Designing a nanobody against TdiR

The target was the transcriptional regulatory protein TdiR from Hyphomicrobiales, possibly a single domain of it.

Target sequence: MGDLRRTIAVVDDDASIRRSVGRLVNAYGFANIEYASAEAFLVRDPAVAIDCLVLDIDLGGISGIELQHRLKEAGVNLPVIFITALEDNRLRTEAEREGCIAYLRKPFAGSVLIAAIKKALGL

Starting nanobody, numbered sequentially along the chain: EVQLVESGGGLVQAGGSLRLFCAASGFISRSFLEAWLRQAPGKRREWVALIMKSGKQYYADSVKDRFTISRDNAKNTVSLQMNSLKPEDTAIYFCARLWPGLQMLWGQGTQVTVSS

Co-folded model of the target and the binder:
């Protein structure tokens, strides 16, 4: 029997956020993998299975919205939950048009993120 | 099938320059992106630079303004110009290509050693 836990990828350039989200998802029985950038996520080892993506929009390089576009273009059907400090309704509209699971503004309650993750995984 | 071979590595003093090359056979025009990654001793492999099919370029903060990625579709090559090299740039450098469906291929790597 291998590891049956679902794996949540966290992409955020803020290490404090990555650690907090990682601890939170671990507490609810999920595995986590952290990425400091969209670029790092794109060139990750493809043998590492990812079930859900928690994704910051403002990453400094490739944005979270652009990462979502690139994953879709590459044929990757990965549920996406956005987290962001940005106050831009155009970004929310664009993310929702692309079919994100949820769009959460920082700061967000841990329970709200966990609910979004469970929705993404069909739990 | 695509085969990737890196070249151009070597020993260089801090502040020096090297140019790495990645030769490829097959479908350069079909790849989603090309990238350079590196792995320092005892460290995880990390990305360094990438270039999208569109030509848009991205760099890790640690190499920004010192490294330049370039693509030559006619020669099926990708190169990495590395300037102002630092001892922390010492690593095995790999080129990689990513295709639709996240199929990734990378080469065997080329060693870059930067002495102080």
């Amino acid at each position: 029997m291998g590891d049956l836990r679902r794996t949540i990828a966290v992409v955020d350039d803020d290490a404090s956020i990555r650690r907090s989200v990682g601890r939170l998802v671990n507490a609810y029985g999920f595995a986590n993998i952290e990425y400091a950038s969209a670029e790092a996520f794109l060139v990750r080892d493809p043998a590492v299975a990812i079930d859900c993506l928690v994704l910051d929009i403002d990453l400094g390089g490739i944005s979270g919205i652009e990462l979502q576009h690139r994953l879709k273009e590459a044929g990757v059907n990965l549920p996406v939950i956005f987290i962001t400090a940005l106050e831009d309704n155009r970004l929310r509209t664009e993310a929702e048009r692309e079919g994100c699971i949820a769009y959460l503004r920082k700061p967000f309650a841990g329970s709200v993120l966990i609910a979004a993750i469970k929705k993404a995984l069909g739990l | 099938e695509v085969q990737l071979v890196e070249s151009g590595g070597g020993l260089v003093q801090a502040g020096g320059s090297l140019r790495l090359f990645c030769a490829a056979s097959g479908f350069i025009s079909r790849s989603f992106l090309e990238a350079w990654l590196r792995q320092a001793p005892g460290k995880r492999r990390e990305w360094v630079a990438l270039i999208m099919k569109s030509g848009k370029q991205y760099y890790a903060d640690s190499v920004k303004d010192r490294f330049t990625i370039s693509r030559d579709n006619a020669k099926n090559t990708v190169s990495l110009q590395m300037n102002s090299l630092k001892p922390e740039d010492t690593a095995i450098y790999f080129c990689a290509r990513l295709w639709p469906g996240l199929q990734m291929l990378w080469g065997q790597g080329t060693q870059v050693t930067v002495s102080s």

All structures and effects described here were computed by comparing predicted interfaces, and none was measured.

The first mutant combined A35L, L50H and M104Q and was predicted to bind worse than the starting design. Originally, the binder's A35 in CDR1 had grazed target V43, L50 in CDR2 had rested against target E39, and M104 in CDR3 had lain on target V43 and P46. The mutant could not be placed reliably. Making two greasy contact residues polar may have hurt, but the three effects could not be separated.

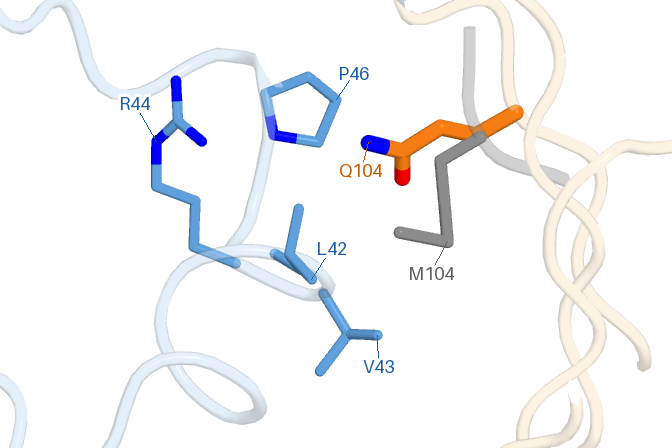
M104Q overlaid on the earlier pose near target L42, V43, R44 and P46, with the old side chain gray, the new one orange and target residues blue. Here and below, any dashes link polar atoms that lie close in one sampled model; the discussion ignores those that don't recur across predictions.

With L50R alone, predicted affinity decreased from that of the starting design. An arginine beside target E39 might have formed a salt bridge, but the model settled on no dependable pose. Leucine's compact, nonpolar shape probably suited this spot better than a long, charged side chain.

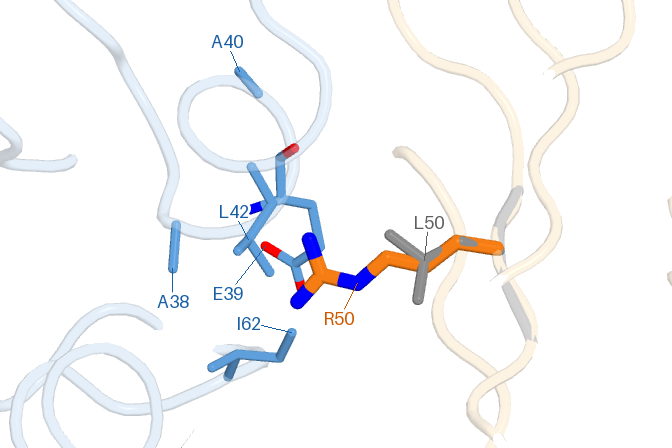
L50R overlaid on the earlier pose near target E39, L42 and I62.

K56R, in CDR2, left predicted affinity essentially unchanged. Neither lysine nor arginine made a consistent contact with the target, so exchanging one positive side chain for another had little to act on.

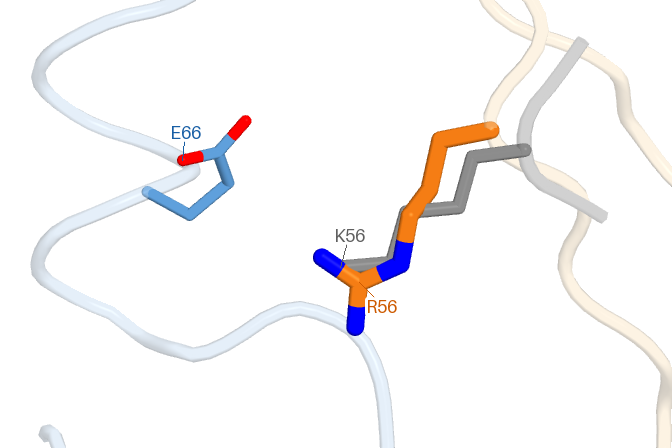
K56R with target E66.

Y58W, also in CDR2, brought a predicted loss. The tyrosine had lain across target E39, G61 and I62, whereas the tryptophan mutant had no reliable pose. The larger double ring may have fitted that surface poorly. The starting design remained the current lead.

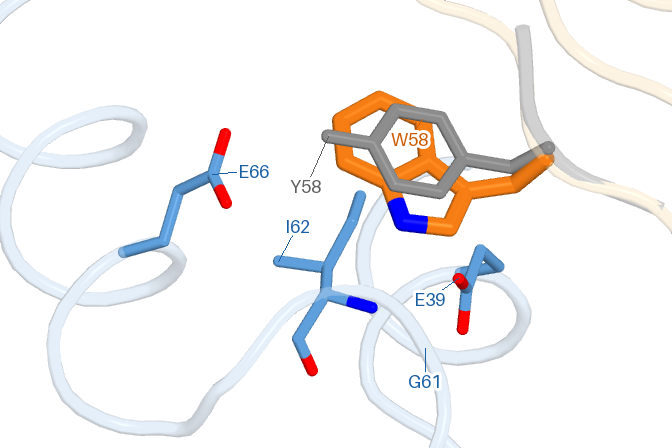
Y58W overlaid on the earlier pose near target E39, G61, I62 and E66.

The S54D mutant was predicted to bind more tightly and became the current lead. Serine at this CDR2 position had made no lasting contact, but aspartate formed a salt bridge with target R70. The binder's K56 also ended up near that arginine, an unfavorable pairing of positive charges that the new bridge apparently outweighed.

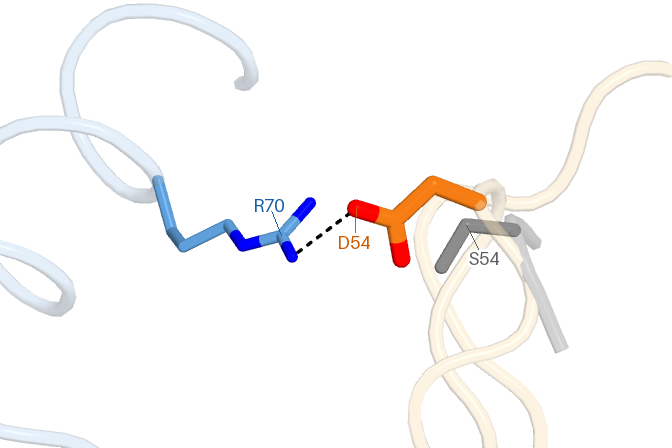
S54D with target R70.

Adding M52F in CDR2 increased predicted affinity, and the mutation was kept. Methionine had packed only against target R70. Phenylalanine retained that contact and reached target L42 and I62 too, suggesting that a broad, rigid ring covered this hydrophobic patch better than a flexible chain.

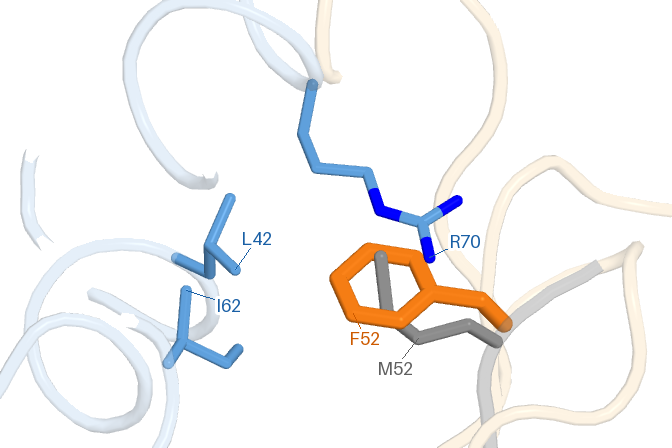
M52F with target L42, I62 and R70.

F32W, in CDR1, gave a predicted gain and was carried forward with S54D and M52F. In the preceding lead, phenylalanine had sat against target R70 and A74. Tryptophan held both, extended to target L42 and formed a hydrogen bond with target E73. Its larger surface and its ring NH, a donor that phenylalanine lacks, could both have helped.

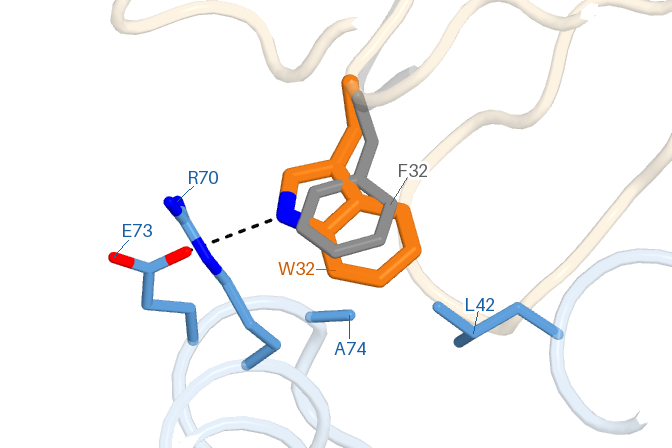
F32W with target L42, R70, E73 and A74.

A mutant carrying L33V, L98V and M104I was predicted to bind more weakly than the current lead. In CDR1, V33 gave up the leucine's light contact with target L42 and V43. In CDR3, V98 only brushed those two residues, while I104 added target R44 to the methionine's contacts. The binder's W32 gained target L71 and its L102 gained target R44, but W32 lost the hydrogen bond to E73 and framework W47 came away from target A40. These mixed changes singled out no one mutation.

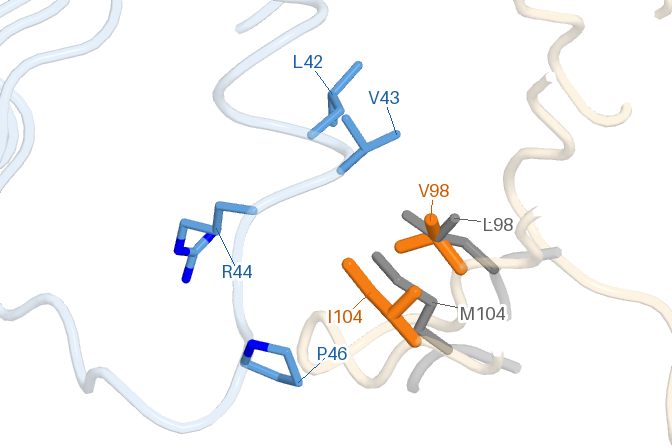
M104I and L98V with target L42, V43, R44 and P46.

A35L, L50W and K56L together produced a large predicted loss. L35 hardly touched target V43, much like the alanine, while W50 spread over target A38, E39, L42 and I62. In the current lead, K56 had come to form a salt bridge with target E66, which leucine could not make. The binder's L98 settled onto target L42, but its L37, W47 and F52 lost target V43, A40 and L42, respectively. The bulky tryptophan may have crowded its neighbors, though the missing bridge could have mattered as much.

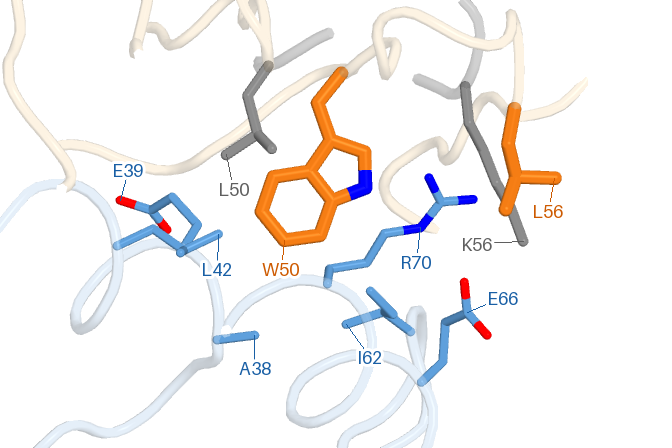
L50W and K56L with target A38, E39, L42, I62, E66 and R70.

Predicted affinity decreased sharply with L33P, F52R and G101N. L33 had skimmed target L42 and V43, F52 had covered target L42, I62 and R70, and G101 in CDR3 had made a backbone-to-backbone hydrogen bond with target A74. No trustworthy pose emerged. Arginine would have put a positive charge beside R70, and introducing proline or removing glycine can distort a loop, so any of the three could have been responsible.

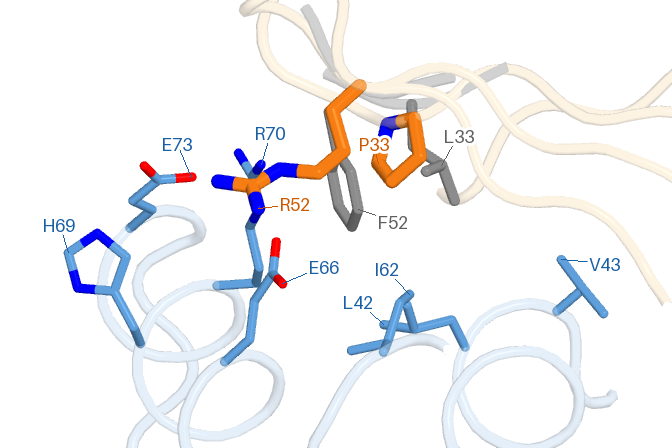
F52R and L33P overlaid on the earlier pose near target L42, V43, I62 and R70.

On its own, L98V was predicted to bind about as well as the current lead and was not adopted. Both side chains only grazed target L42, which probably explained the indifference to size. This mutation alone therefore did not account for the predicted loss with L33V, L98V and M104I.

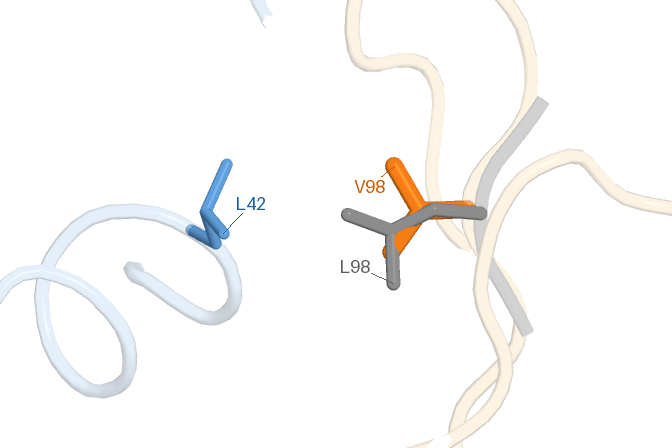
L98V with target L42.

The combination of F52L, K56R and Y58H was predicted to bind far worse. The pose shifted, and L52 retained only target I62. H58 kept just target G61, losing the tyrosine's packing on target E39 and I62 and its hydrogen bond to target E66, although R56 preserved the salt bridge with E66. The binder's D54 parted from target R70 and W32 from target E73 and A74, while L98 and L102 picked up target L42 and A74, respectively. Shrinking both aromatic side chains probably removed support for the original orientation.

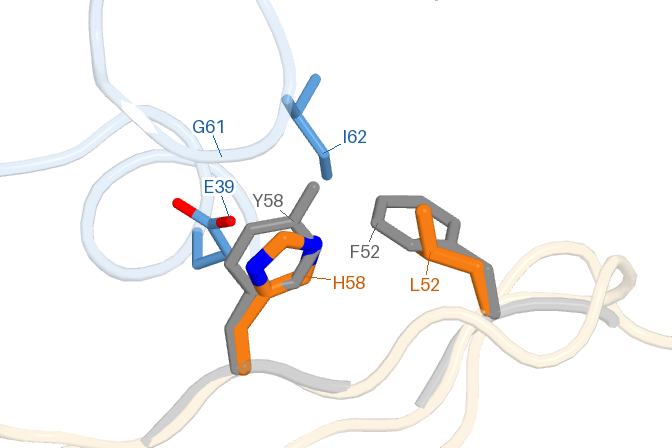
Y58H and F52L with target E39, G61 and I62, the old binder overlaid on the new pose.

M104I alone made no appreciable difference to predicted affinity, and the current lead stayed in place. Isoleucine kept target P46 but let go of V43, while the binder's W32 added packing against target E73. Either hydrophobic side chain seemed adequate here.

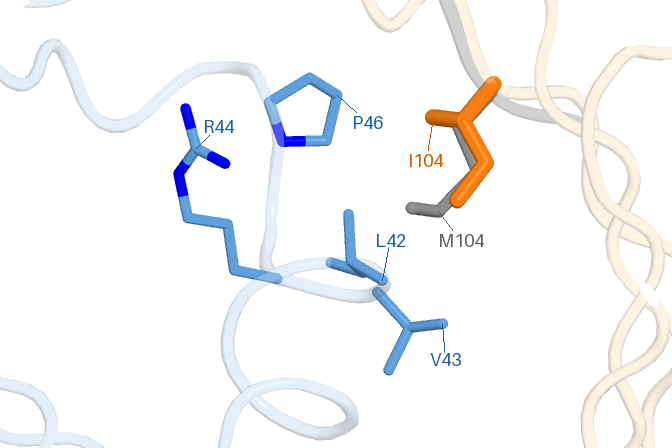
M104I with target L42, V43, R44 and P46.

For L33D, Y58E and P100E, the predicted loss was large. D33 made no stable contact, and E100 in CDR3 rested on target A74 as proline had. E58 still lay along target E39, G61 and I62, but it brought a negative charge close to E39 and lacked the hydrogen bond to E66. The binder's W32 lost target L42, R70 and E73, whereas K56 gained target I62 and L98 gained target V43. Charge repulsion and a dislodged W32 were plausible causes, though no mutation was isolated.

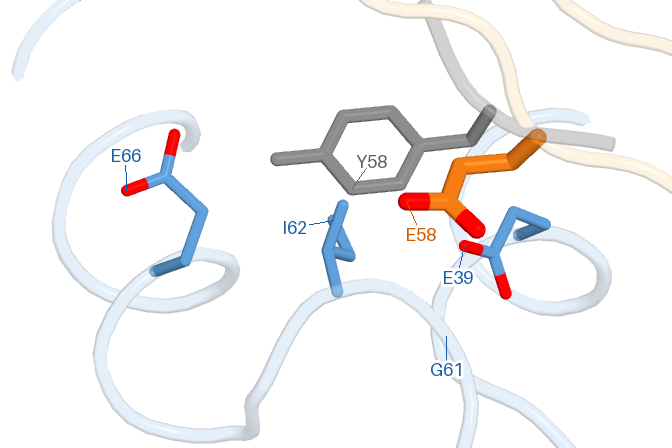
Y58E with target E39, G61, I62 and E66.

The mutant with L33V, P100R and M104I was predicted to bind better and took over as the current lead. Neither V33 nor R100 touched the target consistently, so the proline's contact with target A74 disappeared. I104 lay on target V43 and R44 instead of V43 and P46. Elsewhere, the binder's framework R45 formed a salt bridge with target D45, L50 reached target I62, and W32 gained target L71 while losing its hydrogen bond to E73. L33V and M104I had been part of a predicted loss when combined with L98V, which hinted that P100R mattered, but it was never tried alone. The benefit seemed indirect, perhaps from a small reseating of the binder.

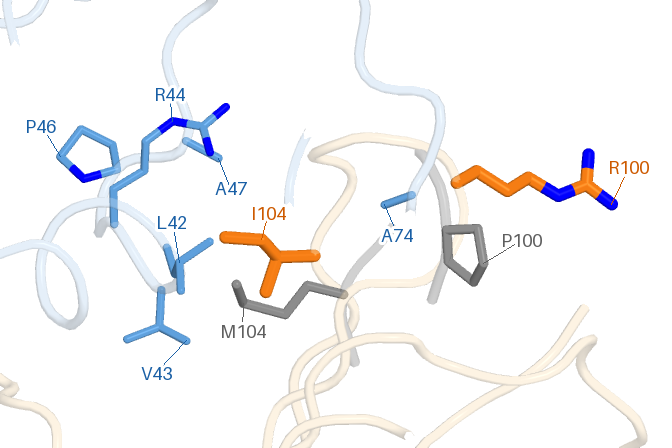
M104I and P100R with target V43, R44, P46 and A74.

F52Y was predicted to bind much more weakly than this new lead. Phenylalanine had fitted against target L42, I62 and R70, and adding just a hydroxyl left the complex without a credible pose. The site may have offered neither room nor a hydrogen-bonding partner for a polar group at the ring's tip.

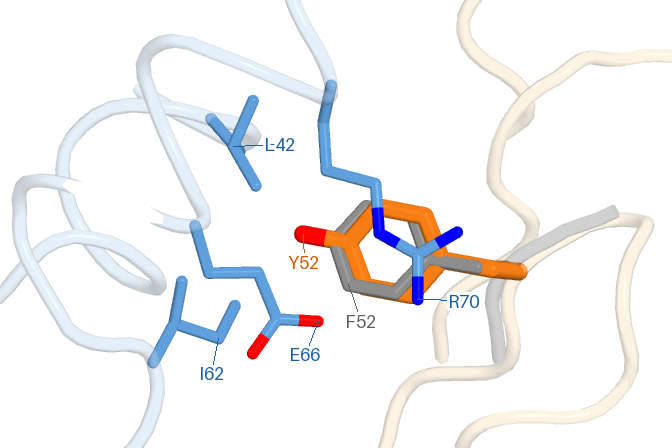
F52Y overlaid on the earlier pose near target L42, I62, E66 and R70.

With L50Q, F52L and D54H, predicted affinity decreased steeply. The model could not position this mutant with confidence. The mutations made the side chain against target E39 and I62 polar, removed the ring on target L42, I62 and R70, and took away the negative charge paired with R70. Each was a plausible cost, but their shares were unknown.

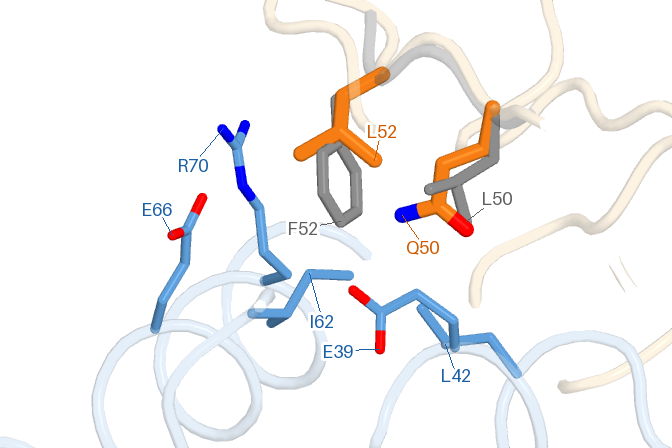
L50Q and F52L overlaid on the earlier pose near target E39, L42, I62 and R70.

The L102P mutant was predicted to bind worse than the current lead. Leucine had packed against target R44 and V76, while proline only brushed V76. The salt bridge from binder R45 to target D45 also vanished, as did the contacts of L50 with target I62 and I104 with target R44. Proline's short reach and constrained backbone probably unsettled CDR3, with effects beyond the loop.

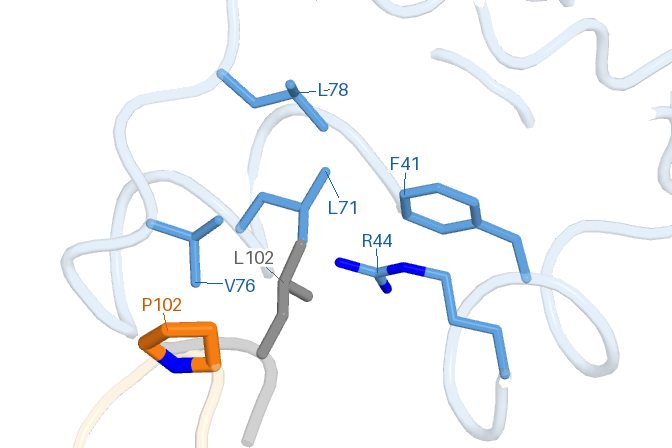
L102P with target F41, R44, L71, V76 and L78.

The best design overall carried F32W, L33V, M52F, S54D, P100R and M104I. It had a confidently modelled interface and was predicted to bind far better than the starting nanobody.

Final sequence: EVQLVESGGGLVQAGGSLRLFCAASGFISRSWVEAWLRQAPGKRREWVALIFKDGKQYYADSVKDRFTISRDNAKNTVSLQMNSLKPEDTAIYFCARLWRGLQILWGQGTQVTVSS

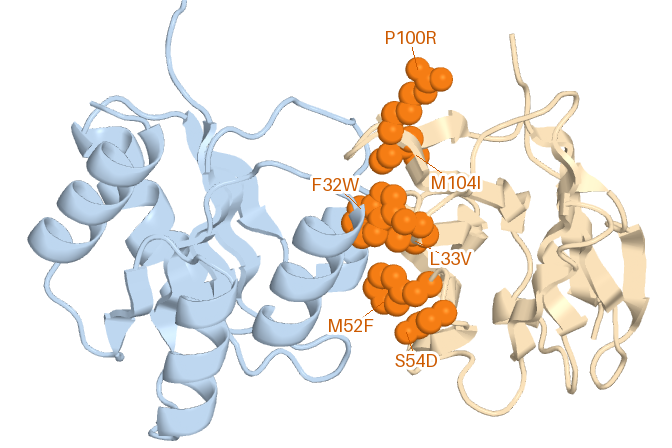
The final complex, with the target pale blue, the binder pale orange and the side chains that differ from the start as orange spheres.

The predictions favor a binder that covers target L42, I62 and the stretch from R70 to A74 with well-fitted aromatic rings. Tryptophan at binder position 32 and phenylalanine at 52 each gave a predicted gain in isolation. The hydrogen bond from W32 to target E73 appears dispensable, since the final design lacked it. Position 52 looks exacting, as even tyrosine caused a large predicted loss. Beside it, the predictions favor leucine at 50, against target E39 and I62, and tyrosine at 58, lying on target G61 and I62 and hydrogen bonding to E66.

Around this core, the models favor complementary charges: aspartate at binder position 54 for target R70, a positive side chain at 56 for target E66, and framework R45 for target D45. Only the first had its benefit shown by a single mutation. Along target A40 to D45 and at V76, the final model uses mostly hydrophobic packing from the binder's L37, W47, L98, L102, I104 and W106. Positions 98 and 104 each tolerated a conservative swap, while V33 and R100 are supported only in combination with I104.

The predictions argue against arginine at binder position 50, a hydroxyl on the ring at 52, tryptophan at 58 and proline at 102. On the weaker evidence of combined mutations, they also discourage bulky or polar residues at 50, leucine or arginine at 52, histidine at 58, and an acidic residue at 58 facing target E39.